# Reworking a Minibinder Against the Flagellar Protein FliT

The target is the flagellar protein FliT from Pseudomonadota, known in bacteria as a chaperone for the protein that caps the flagellar filament. The binder is a minibinder of 84 residues.

Target sequence: MASALAYSLVDQYCVARDALNEVDSDLGCISALLADVADKIVDDPDSLSPESLQQWPSHEAIRSMIRARKHYHDAMQAAWTHMTDKDRRTVGRMPPFGASDPTRPLI

Starting binder sequence: SEIKERGKRYLRERGGEDGAFQDPENPNIVFAFYKGKVQELSVEEFDYLVELLLKNNPKVKDPQEAAIVIAALLEKVEKAEKRR

A model of the two together, with the target as the first chain:
């Protein structure tokens, strides 16, 4: 009866959610460095730790993680879209997508 | 590179002003300017880093301030990478 494609929509959502959380944890490792730079850029930029700067991921690694993040969020959205109201109550609320306003000018 | 030289031209045309400027010739590229230095990022990388900064750093008030932080960070990362 069960097939290789027979994961429930709830299972699909939760697998994608767990993968998204793992990617966000990896990206969150850079958040402390961004906060430190934001604090120090005007006053004391030379005090930034060289060890922390050397651990900053490559542009390619960051892009790969961002694309994975979007992929898993889209998988959650797709599962959510097809869920019944009962299924949606089981998983809770859909997490908000990113805060960027797509219409903002970059100037 | 050709993209880097284009970014330097835009910086000059903008009077050396720090901040961000999306490349009109390739809209997937953002130039980030900091103290006369040019960093280039993809739009998706730039947008994510701006989002992260604005959510988690109350001192960063708007996307142009975020762009300056990102440009400064990337300049210092590049300098640190020379030591690898």
């Amino acid at each position: 009866m069960a097939s290789a494609l027979a994961y429930s929509l709830v299972d699909q959502y939760c697998v994608a959610r767990d993968a998204l959380n793992e990617v966000d944890s990896d990206l969150g490792c850079i958040s402390a460095l961004l906060a430190d730079v934001a604090d120090k850029i005007v006053d004391d930029p030379d005090s930034l730790s060289p060890e922390s700067l050397q651990q900053w991921p490559s542009h390619e690694a960051i892009r790969s993680m961002i694309r994975a993040r979007k992929h898993y969020h889209d998988a959650m959205q797709a599962a959510w879209t097809h869920m019944t109201d009962k299924d949606r109550r089981t998983v809770g609320r859909m997490p908000p997508f990113g805060a960027s306003d797509p219409t903002r000018p970059l100037i | 590179s050709e993209i880097k030289e284009r970014g330097k031209r835009y910086l000059r045309e903008r009077g050396g002003e720090d901040g961000a400027f999306q490349d009109p010739e390739n809209p997937n590229i953002v130039f980030a300017f900091y103290k006369g230095k040019v960093q280039e990022l993809s739009v998706e990388e730039f947008d994510y880093l701006v989002e992260l900064l604005l959510k988690n750093n109350p001192k960063v008030k708007d996307p142009q301030e975020a762009a300056i932080v990102i440009a400064a960070l990337l300049e210092k990362v590049e300098k640190a990478e020379k030591r690898r």

Every structure and every outcome described here is computed, not measured, and whether any of these designs really binds is unknown.

The site lies mostly on target helices. Its middle is nonpolar, with target residues Leu27, Leu34, Val37, Ala38, Ile41, Leu53 and Trp56. On one side stand the basic residues Arg63 and Arg67, close to His59, Ile62 and Ile66; on another stand the acidic residues Asp39 and Asp46. In the starting model, binder helix 2 brings Glu44 and Glu45 to the arginines and sets Tyr48, Leu49, Leu52 and Leu53 along the nonpolar middle. Binder helix 3 adds Val69, Ala72, Leu73 and Val77, while Lys59 and Lys76 face the acidic residues.

Each variant below is made from the best design so far and compared with it.

## 1. Ala20→Asp

Ala20 sits on strand 1 of the binder and only grazes the target's Ile107. The edit replaces a small nonpolar side chain with a charged one.

Relative to the best design so far, Ala20→Asp seems to leave predicted complex formation unaffected, and it is not carried forward. Asp20 has no lasting contact with the target, although binder residues Tyr48 and Glu51 now reach target Ala99. The likely reason is that position 20 is too marginal to matter much.

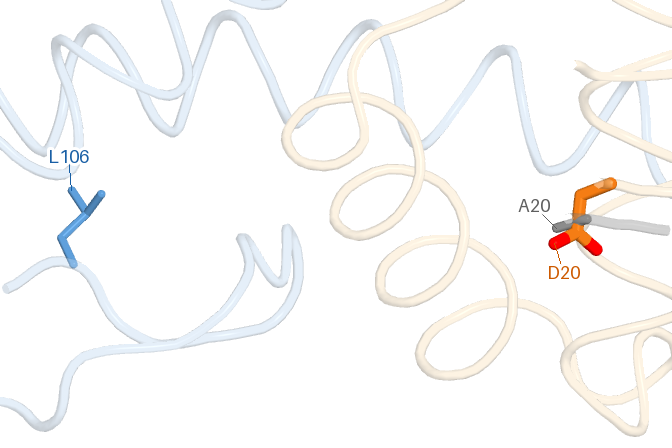
Ala20→Asp near target residue Leu106, with the old side chain in gray, the new one in orange and the target in blue. Here and below, any dashes link polar atoms that lie close in one sampled model; a bond that most other predictions lack is treated as absent in the text.

## 2. Phe46→Met

Phe46, on binder helix 2, makes no lasting contact with the target. The edit exchanges an aromatic side chain for a flexible nonpolar one.

Predicted binding to the target under Phe46→Met is preserved, and the best design so far stays as it was. Met46 brushes target Leu106, and nearby binder residues Glu51 and Pro63 pick up Ser100 and Leu106. These additions seem too peripheral to shift the prediction.

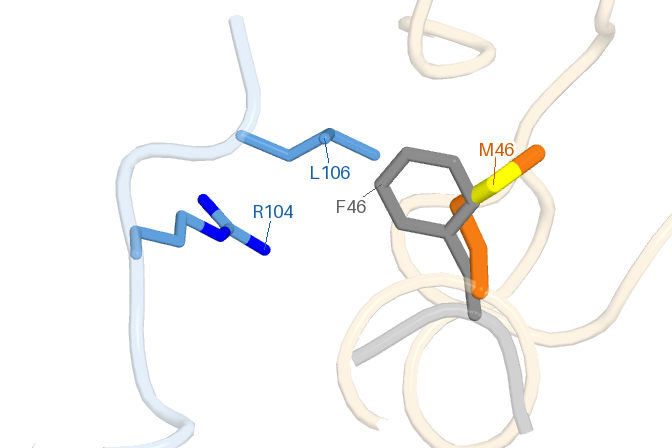
Phe46→Met beside target residues Arg104 and Leu106.

## 3. Glu45→Asp

Glu45, on binder helix 2, hydrogen-bonds to target His59, lies against His59 and Ile62, and forms a salt bridge with Arg63. The edit keeps the negative charge but shortens the side chain.

Against the best design so far, Glu45→Asp likely loses on predicted binding, by a wide margin, and is dropped. The model gives no trustworthy placement of the complex, so no new contacts can be read. Since the charge is unchanged, the shorter reach of Asp is the probable cause.

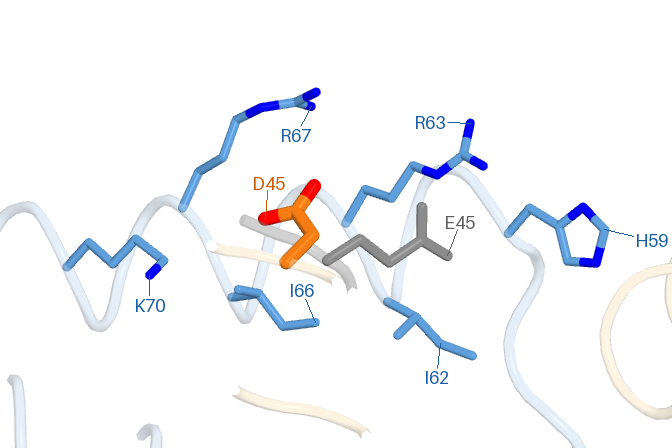
Glu45→Asp facing target residues His59, Ile62 and Arg63, with Ile66, Arg67 and Lys70 nearby.

## 4. Val30→Gln

Val30 lies on strand 2 of the binder, without a lasting contact to the target. The edit puts a longer, polar side chain in place of a nonpolar one.

Predicted affinity after Val30→Gln stands above that of the best design so far, so Gln30 is carried forward. Yet Gln30 makes no lasting contact with the target either. The contacts do not explain this result.

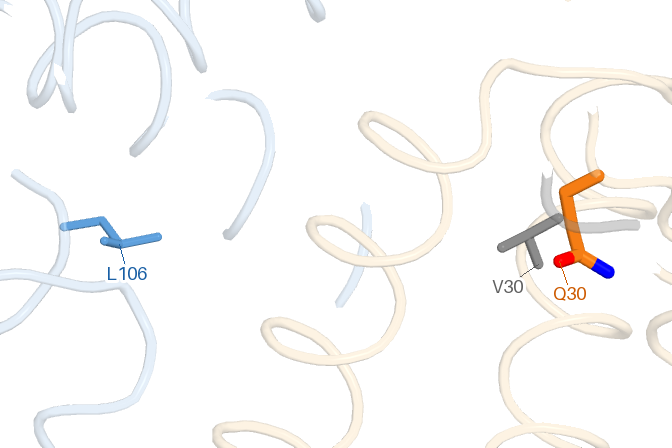
Val30→Gln, with target residue Leu106 drawn.

## 5. Glu45→Asp with Lys55→Leu

This variant has two edits on binder helix 2. Glu45 hydrogen-bonds to target His59 and lies against His59 and Ile62. Lys55 makes only glancing contact with target Ala99, Ser100 and Asp101, and becomes nonpolar.

The pair is predicted to be strongly unfavorable for binding, and neither edit is kept. Again the model settles on no reliable placement. Glu45→Asp gives a similarly large predicted loss on its own, so the shortened acid may well be enough to account for this; the share of Lys55→Leu cannot be told.

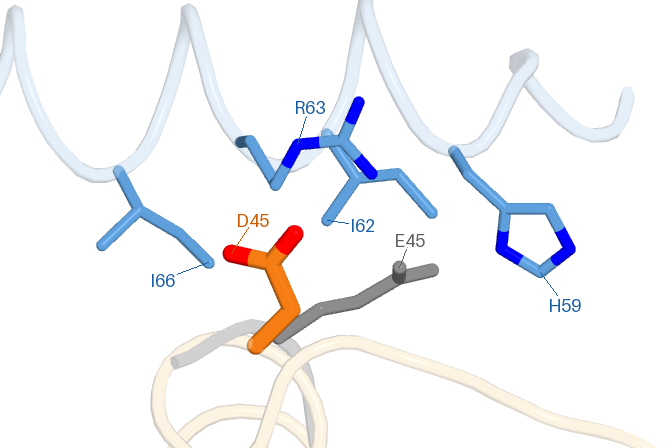
Glu45→Asp from the double variant, laid onto the earlier pose beside target residues His59, Ile62, Arg63 and Ile66.

## 6. Leu73→Gly

Leu73, on binder helix 3, rests among target residues Leu33, Val37 and Trp56. The edit removes its side chain altogether.

Scored computationally, Leu73→Gly gets a clear verdict: a large predicted loss. The best design so far stands. No dependable pose emerges, so there are no new contacts to describe. Probably the nonpolar side chain is sorely missed in this greasy part of the site.

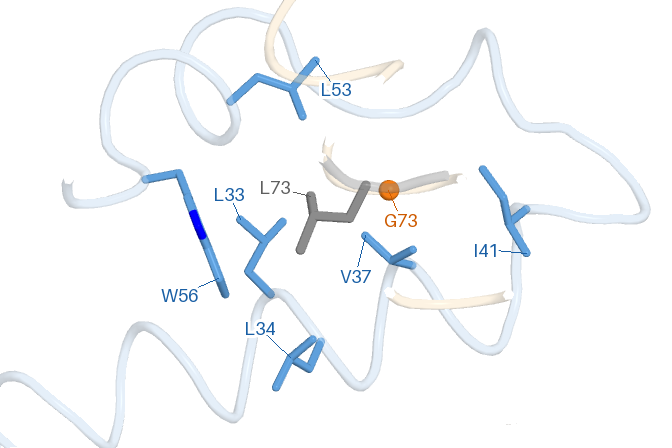
Leu73→Gly laid onto the earlier pose, among target residues Leu33, Leu34, Val37, Ile41, Leu53 and Trp56.

## 7. Tyr48→Asn

Tyr48, on binder helix 2, lies against target Leu27 and Ile66. The edit replaces a large aromatic side chain with a small polar one.

Relative to the best design so far, Tyr48→Asn seems to disfavor predicted complex formation strongly, and it is set aside. The model offers no credible pose. A small polar group is likely a poor partner for two nonpolar target residues.

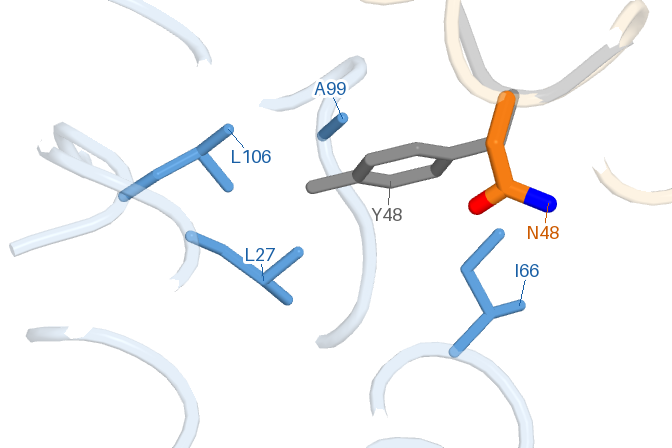
Tyr48→Asn laid onto the earlier pose, near target residues Leu27, Ile66, Ala99 and Leu106.

## 8. Glu44→Asp

Glu44, on binder helix 2, lies against target Ile66 and Arg67 and forms a salt bridge with Arg67. As at position 45, the edit keeps the charge and shortens the side chain.

Predicted binding to the target under Glu44→Asp is badly impaired, and Glu44 remains. The whole pose shifts: Asp44 now meets target Lys70 instead, binder Glu45 leaves His59, and Lys59 forms a salt bridge with target Asp43. The shorter acid probably cannot hold the original arrangement around Arg67.

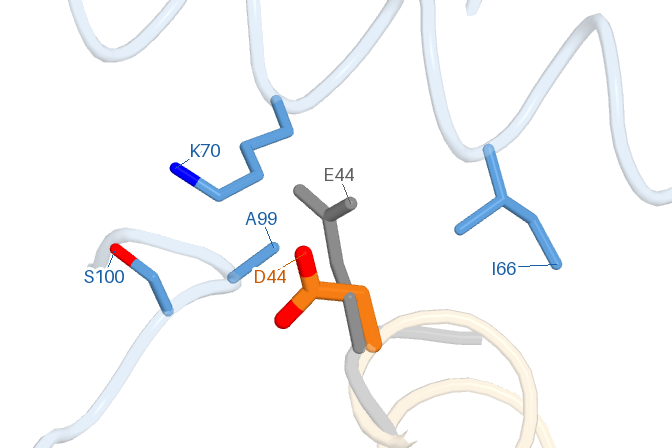
Glu44→Asp in its own pose, with the old binder laid over it and target residues Ile66, Lys70, Ala99 and Ser100 drawn.

## 9. Leu53→Met

Leu53, on binder helix 2, lies against target Leu34. The edit trades a branched nonpolar side chain for a longer, unbranched one.

Against the best design so far, Leu53→Met likely loses on predicted binding, and it is not adopted. Met53 still meets Leu34, and binder Leu74 even gains target Trp56. The contacts therefore do not explain the loss; a less suitable side-chain shape is one possibility.

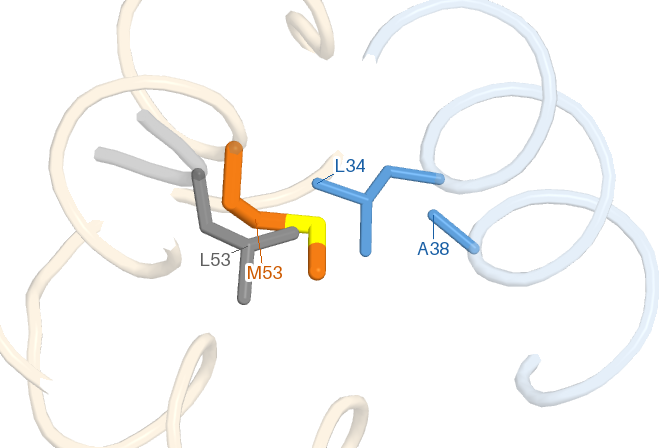
Leu53→Met against target residues Leu34 and Ala38.

## 10. Tyr48→Phe with Lys79→Glu

Tyr48 again lies against target Leu27 and Ile66, and this edit removes only its hydroxyl group. Lys79, on binder helix 3, has no lasting contact with the target, and its charge is reversed.

Predicted affinity after the two edits stands above that of the best design so far, and both are carried forward. Phe48 keeps Leu27 and Ile66, while Glu79 still lacks a lasting contact. A fully nonpolar ring plausibly suits these neighbors, but the edits came together and the gain cannot be divided between them.

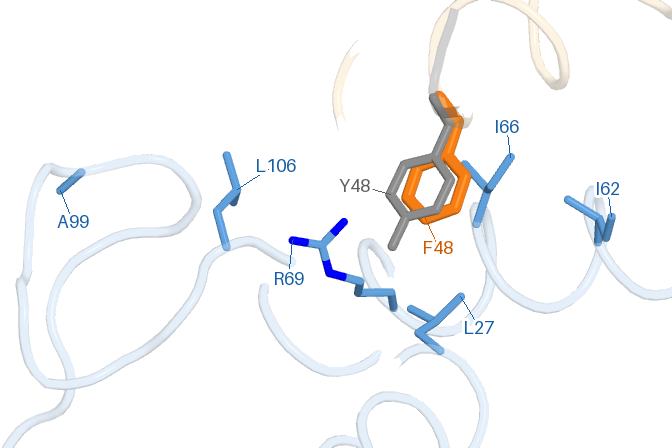
Tyr48→Phe among target residues Leu27, Ile62, Ile66, Arg69, Ala99 and Leu106.

## 11. Ala80→Tyr

Ala80, on binder helix 3, just touches target Leu53 and Gln54. The edit introduces a large aromatic side chain with a hydroxyl group.

Ala80→Tyr is predicted to be neutral for binding, and Ala80 stays. Tyr80 reaches target Pro50, Glu51 and Gln54, with a hydrogen bond to Gln54. Meanwhile binder Lys76 gives up its salt bridge with target Asp46 and its contact with Pro45. Gains and losses may roughly cancel.

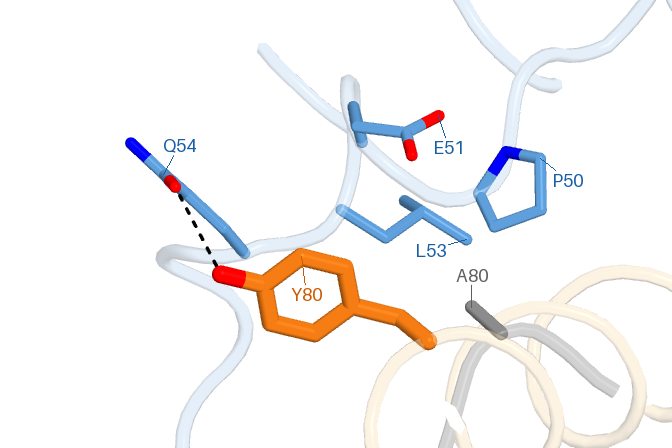
Ala80→Tyr near target residues Pro50, Glu51, Leu53 and Gln54.

## 12. Glu45→Lys with Ala72→Met

Glu45 holds target His59, Ile62 and Arg63 through the contacts already described, and the edit reverses its charge. Ala72, on binder helix 3, lies against target Ile41 and becomes a larger nonpolar residue.

Scored computationally, the pair receives a verdict of large predicted loss, and neither edit is kept. The pose shifts. Lys45 retains only Ile62, while Met72 meets Ile41 and Pro45. A positive charge near Arg63 is a likely problem, though the pairing leaves the effect of Met72 unknown.

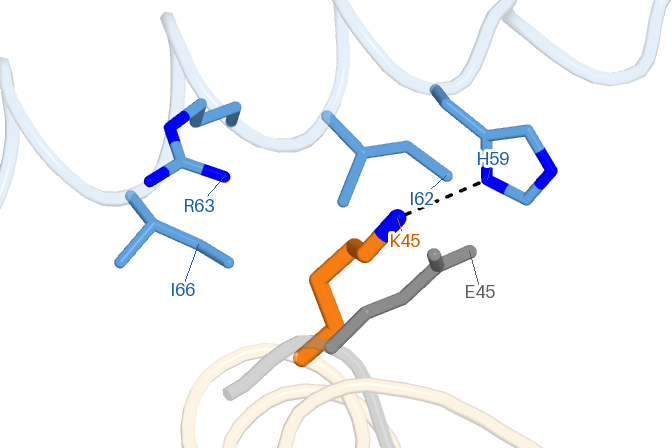
Glu45→Lys facing target residues His59, Ile62, Arg63 and Ile66.

## 13. Leu53→Phe

Leu53 still lies against target Leu34. This time the edit brings in a bulkier aromatic side chain.

Relative to the best design so far, Leu53→Phe seems to disfavor predicted complex formation, so Leu53 remains. Phe53 meets both Leu34 and Ala38, but elsewhere binder Glu44 loses its salt bridge with Arg67, Glu45 leaves His59, and Leu52 leaves Ser31. The larger ring perhaps disturbs its surroundings more than its own contacts repay.

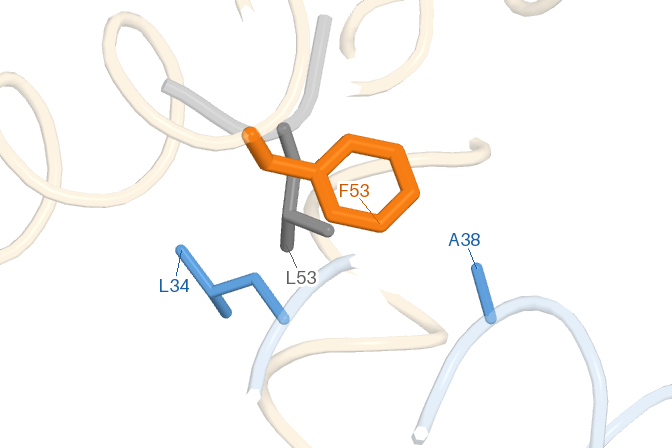
Leu53→Phe against target residues Leu34 and Ala38.

## 14. Glu44→Lys

Glu44 lies against target Ile66 and forms a salt bridge with Arg67. The edit reverses its charge while keeping a long side chain.

Predicted binding to the target under Glu44→Lys is impaired, and the edit is discarded. Lys44 merely skims Ile66, and the salt bridge is gone. Repulsion between Lys44 and the positively charged Arg67 is the likely reason.

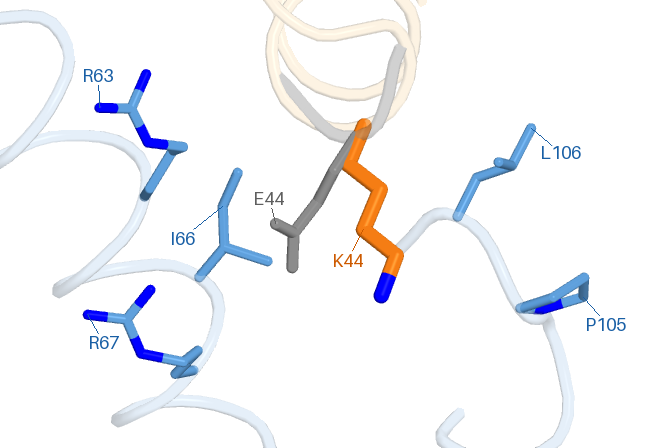
Glu44→Lys near target residues Arg63, Ile66, Arg67, Pro105 and Leu106.

## 15. Ala72→Ile

Ala72 lies against target Ile41. The edit enlarges it to a branched nonpolar side chain, with no other change.

Against the best design so far, Ala72→Ile likely wins on predicted binding, and Ile72 is carried forward. It keeps Ile41. Binder Asn57 gains hydrogen bonds to target Asp39 and to the backbone of Ala35, whereas Lys59 loses its salt bridge with Asp39. More nonpolar surface beside Ile41 is a reasonable explanation.

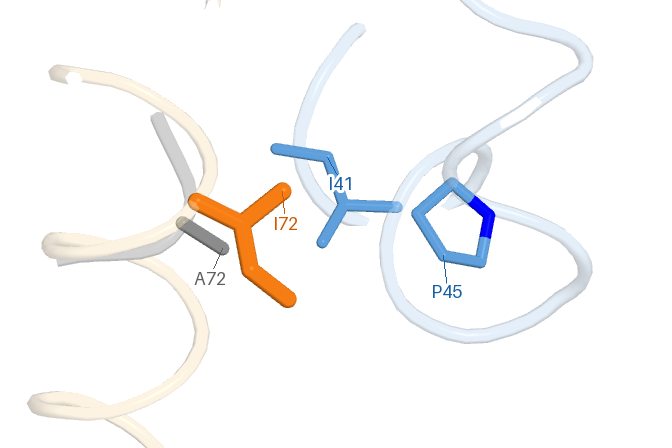
Ala72→Ile beside target residues Ile41 and Pro45.

## 16. Glu44→Met with Arg83→His

Glu44 touches target Ile66 and Arg67 and forms a salt bridge with Arg67; the edit makes it nonpolar. Arg83, near the end of binder helix 3, lies against target Pro50 and becomes a smaller, aromatic residue.

Predicted affinity after the two edits stands level with that of the best design so far, which is left unchanged. Met44 lies along Arg63, Ile66 and Arg67, while His83 has no lasting contact. Met44's length and nonpolar character may compensate for the missing charge, though the pair cannot be separated.

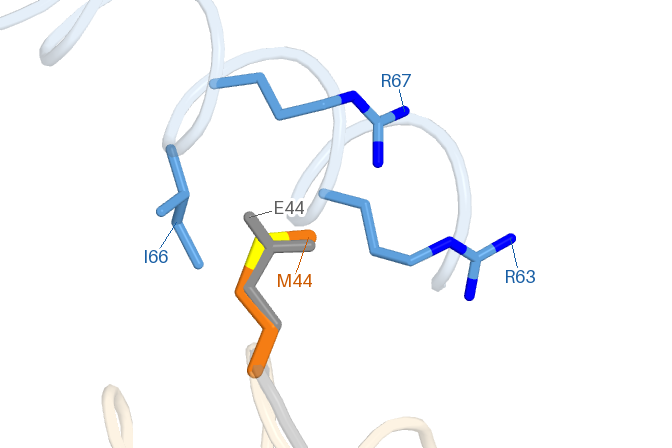
Glu44→Met along target residues Arg63, Ile66 and Arg67.

## 17. Ser42→Asp

Ser42, on binder strand 3, lies against target Arg63. The edit adds a negative charge next to this basic residue.

Ser42→Asp is predicted to be neutral for binding, and Ser42 stays. Asp42 still meets Arg63 but forms no salt bridge with it in the model. Binder Glu44 and Asn57 lose their contacts with Arg67 and Ala35. Any benefit from the opposite charge may be offset by these losses.

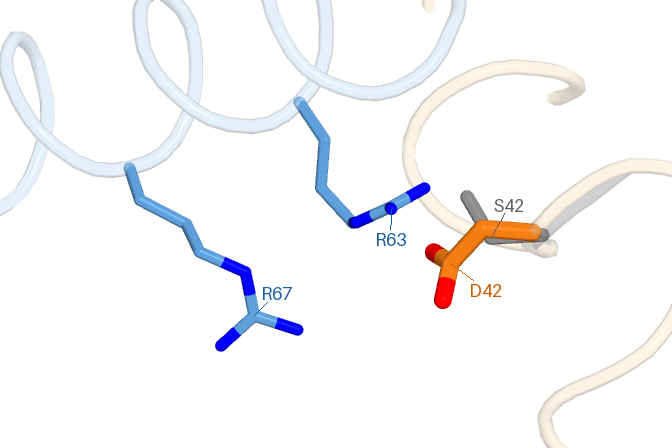
Ser42→Asp near target residues Arg63 and Arg67.

## 18. Leu73→Met with Lys76→Tyr

Both positions are on binder helix 3. Leu73 lies against target Leu53 and Trp56. Lys76 lies against Leu53 and hydrogen-bonds to the backbone of Pro45; its edit swaps a charged chain for an aromatic one.

Scored computationally, the pair earns a neutral verdict, and neither edit is kept. Met73 meets Leu34, Val37, Leu53 and Trp56, while Tyr76 lies against Leu48, Ser49, Pro50 and Leu53. The new nonpolar contacts may make up for the lost polar one, but the edits cannot be judged separately.

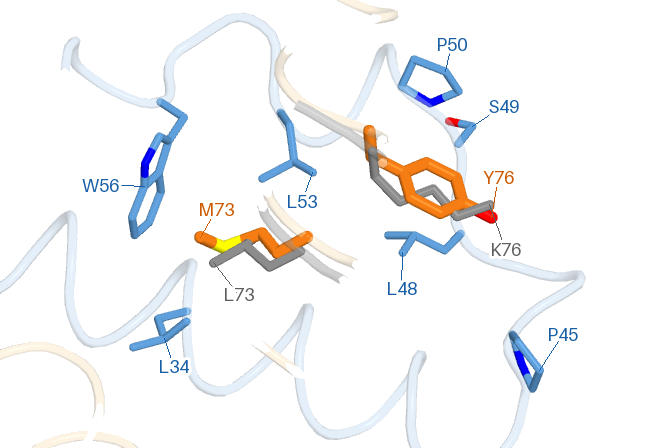
Leu73→Met and Lys76→Tyr among target residues Leu34, Pro45, Leu48, Ser49, Pro50, Leu53 and Trp56.

## The overall best design

The overall best is the design from variant 15, which carries Val30→Gln, Tyr48→Phe, Lys79→Glu and Ala72→Ile. Its predicted binding is far better than that of the starting design.

Final binder sequence: SEIKERGKRYLRERGGEDGAFQDPENPNIQFAFYKGKVQELSVEEFDFLVELLLKNNPKVKDPQEAAIVIAILLEKVEEAEKRR

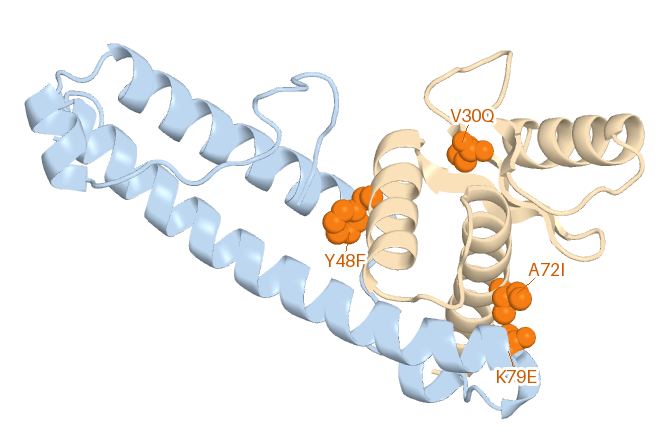
The whole final complex, with the target in pale blue, the binder in pale orange and the side chains that differ from the start as orange spheres.

## What this target wants from a binder

The predictions favor a long acidic residue at binder position 45, facing target His59, Ile62 and Arg63. Asp fails there alone and in company, and Lys fails alongside another edit. Position 44, beside Ile66 and Arg67, also favors length: Glu serves well, Asp and Lys do worse, and Met holds level when paired with Arg83→His. A negative charge therefore helps to explain Glu44 but may not be essential.

Nonpolar bulk suits the middle of the site. Position 48 favors an aromatic residue against Leu27 and Ile66; Asn is strongly disfavored, and Phe belongs to an improved pair. Position 53 favors Leu over both Met and Phe. Position 72 favors Ile over Ala beside Ile41. Position 73 needs a real nonpolar side chain: Gly is strongly disfavored, while Met is tolerated together with Lys76→Tyr. Leu49, Leu52, Val69 and Val77 also line the final interface, but no variant tests them.

The edges are more forgiving. Single edits at positions 20, 42, 46 and 80 change little, so new contacts there are no promise of a gain. Gln30 is favored for reasons the contacts do not show, and the role of Glu79 remains unresolved.

What to avoid, on these predictions, is shortening the acids that face the arginines, placing a positive charge there, or putting small or polar residues where the target is nonpolar.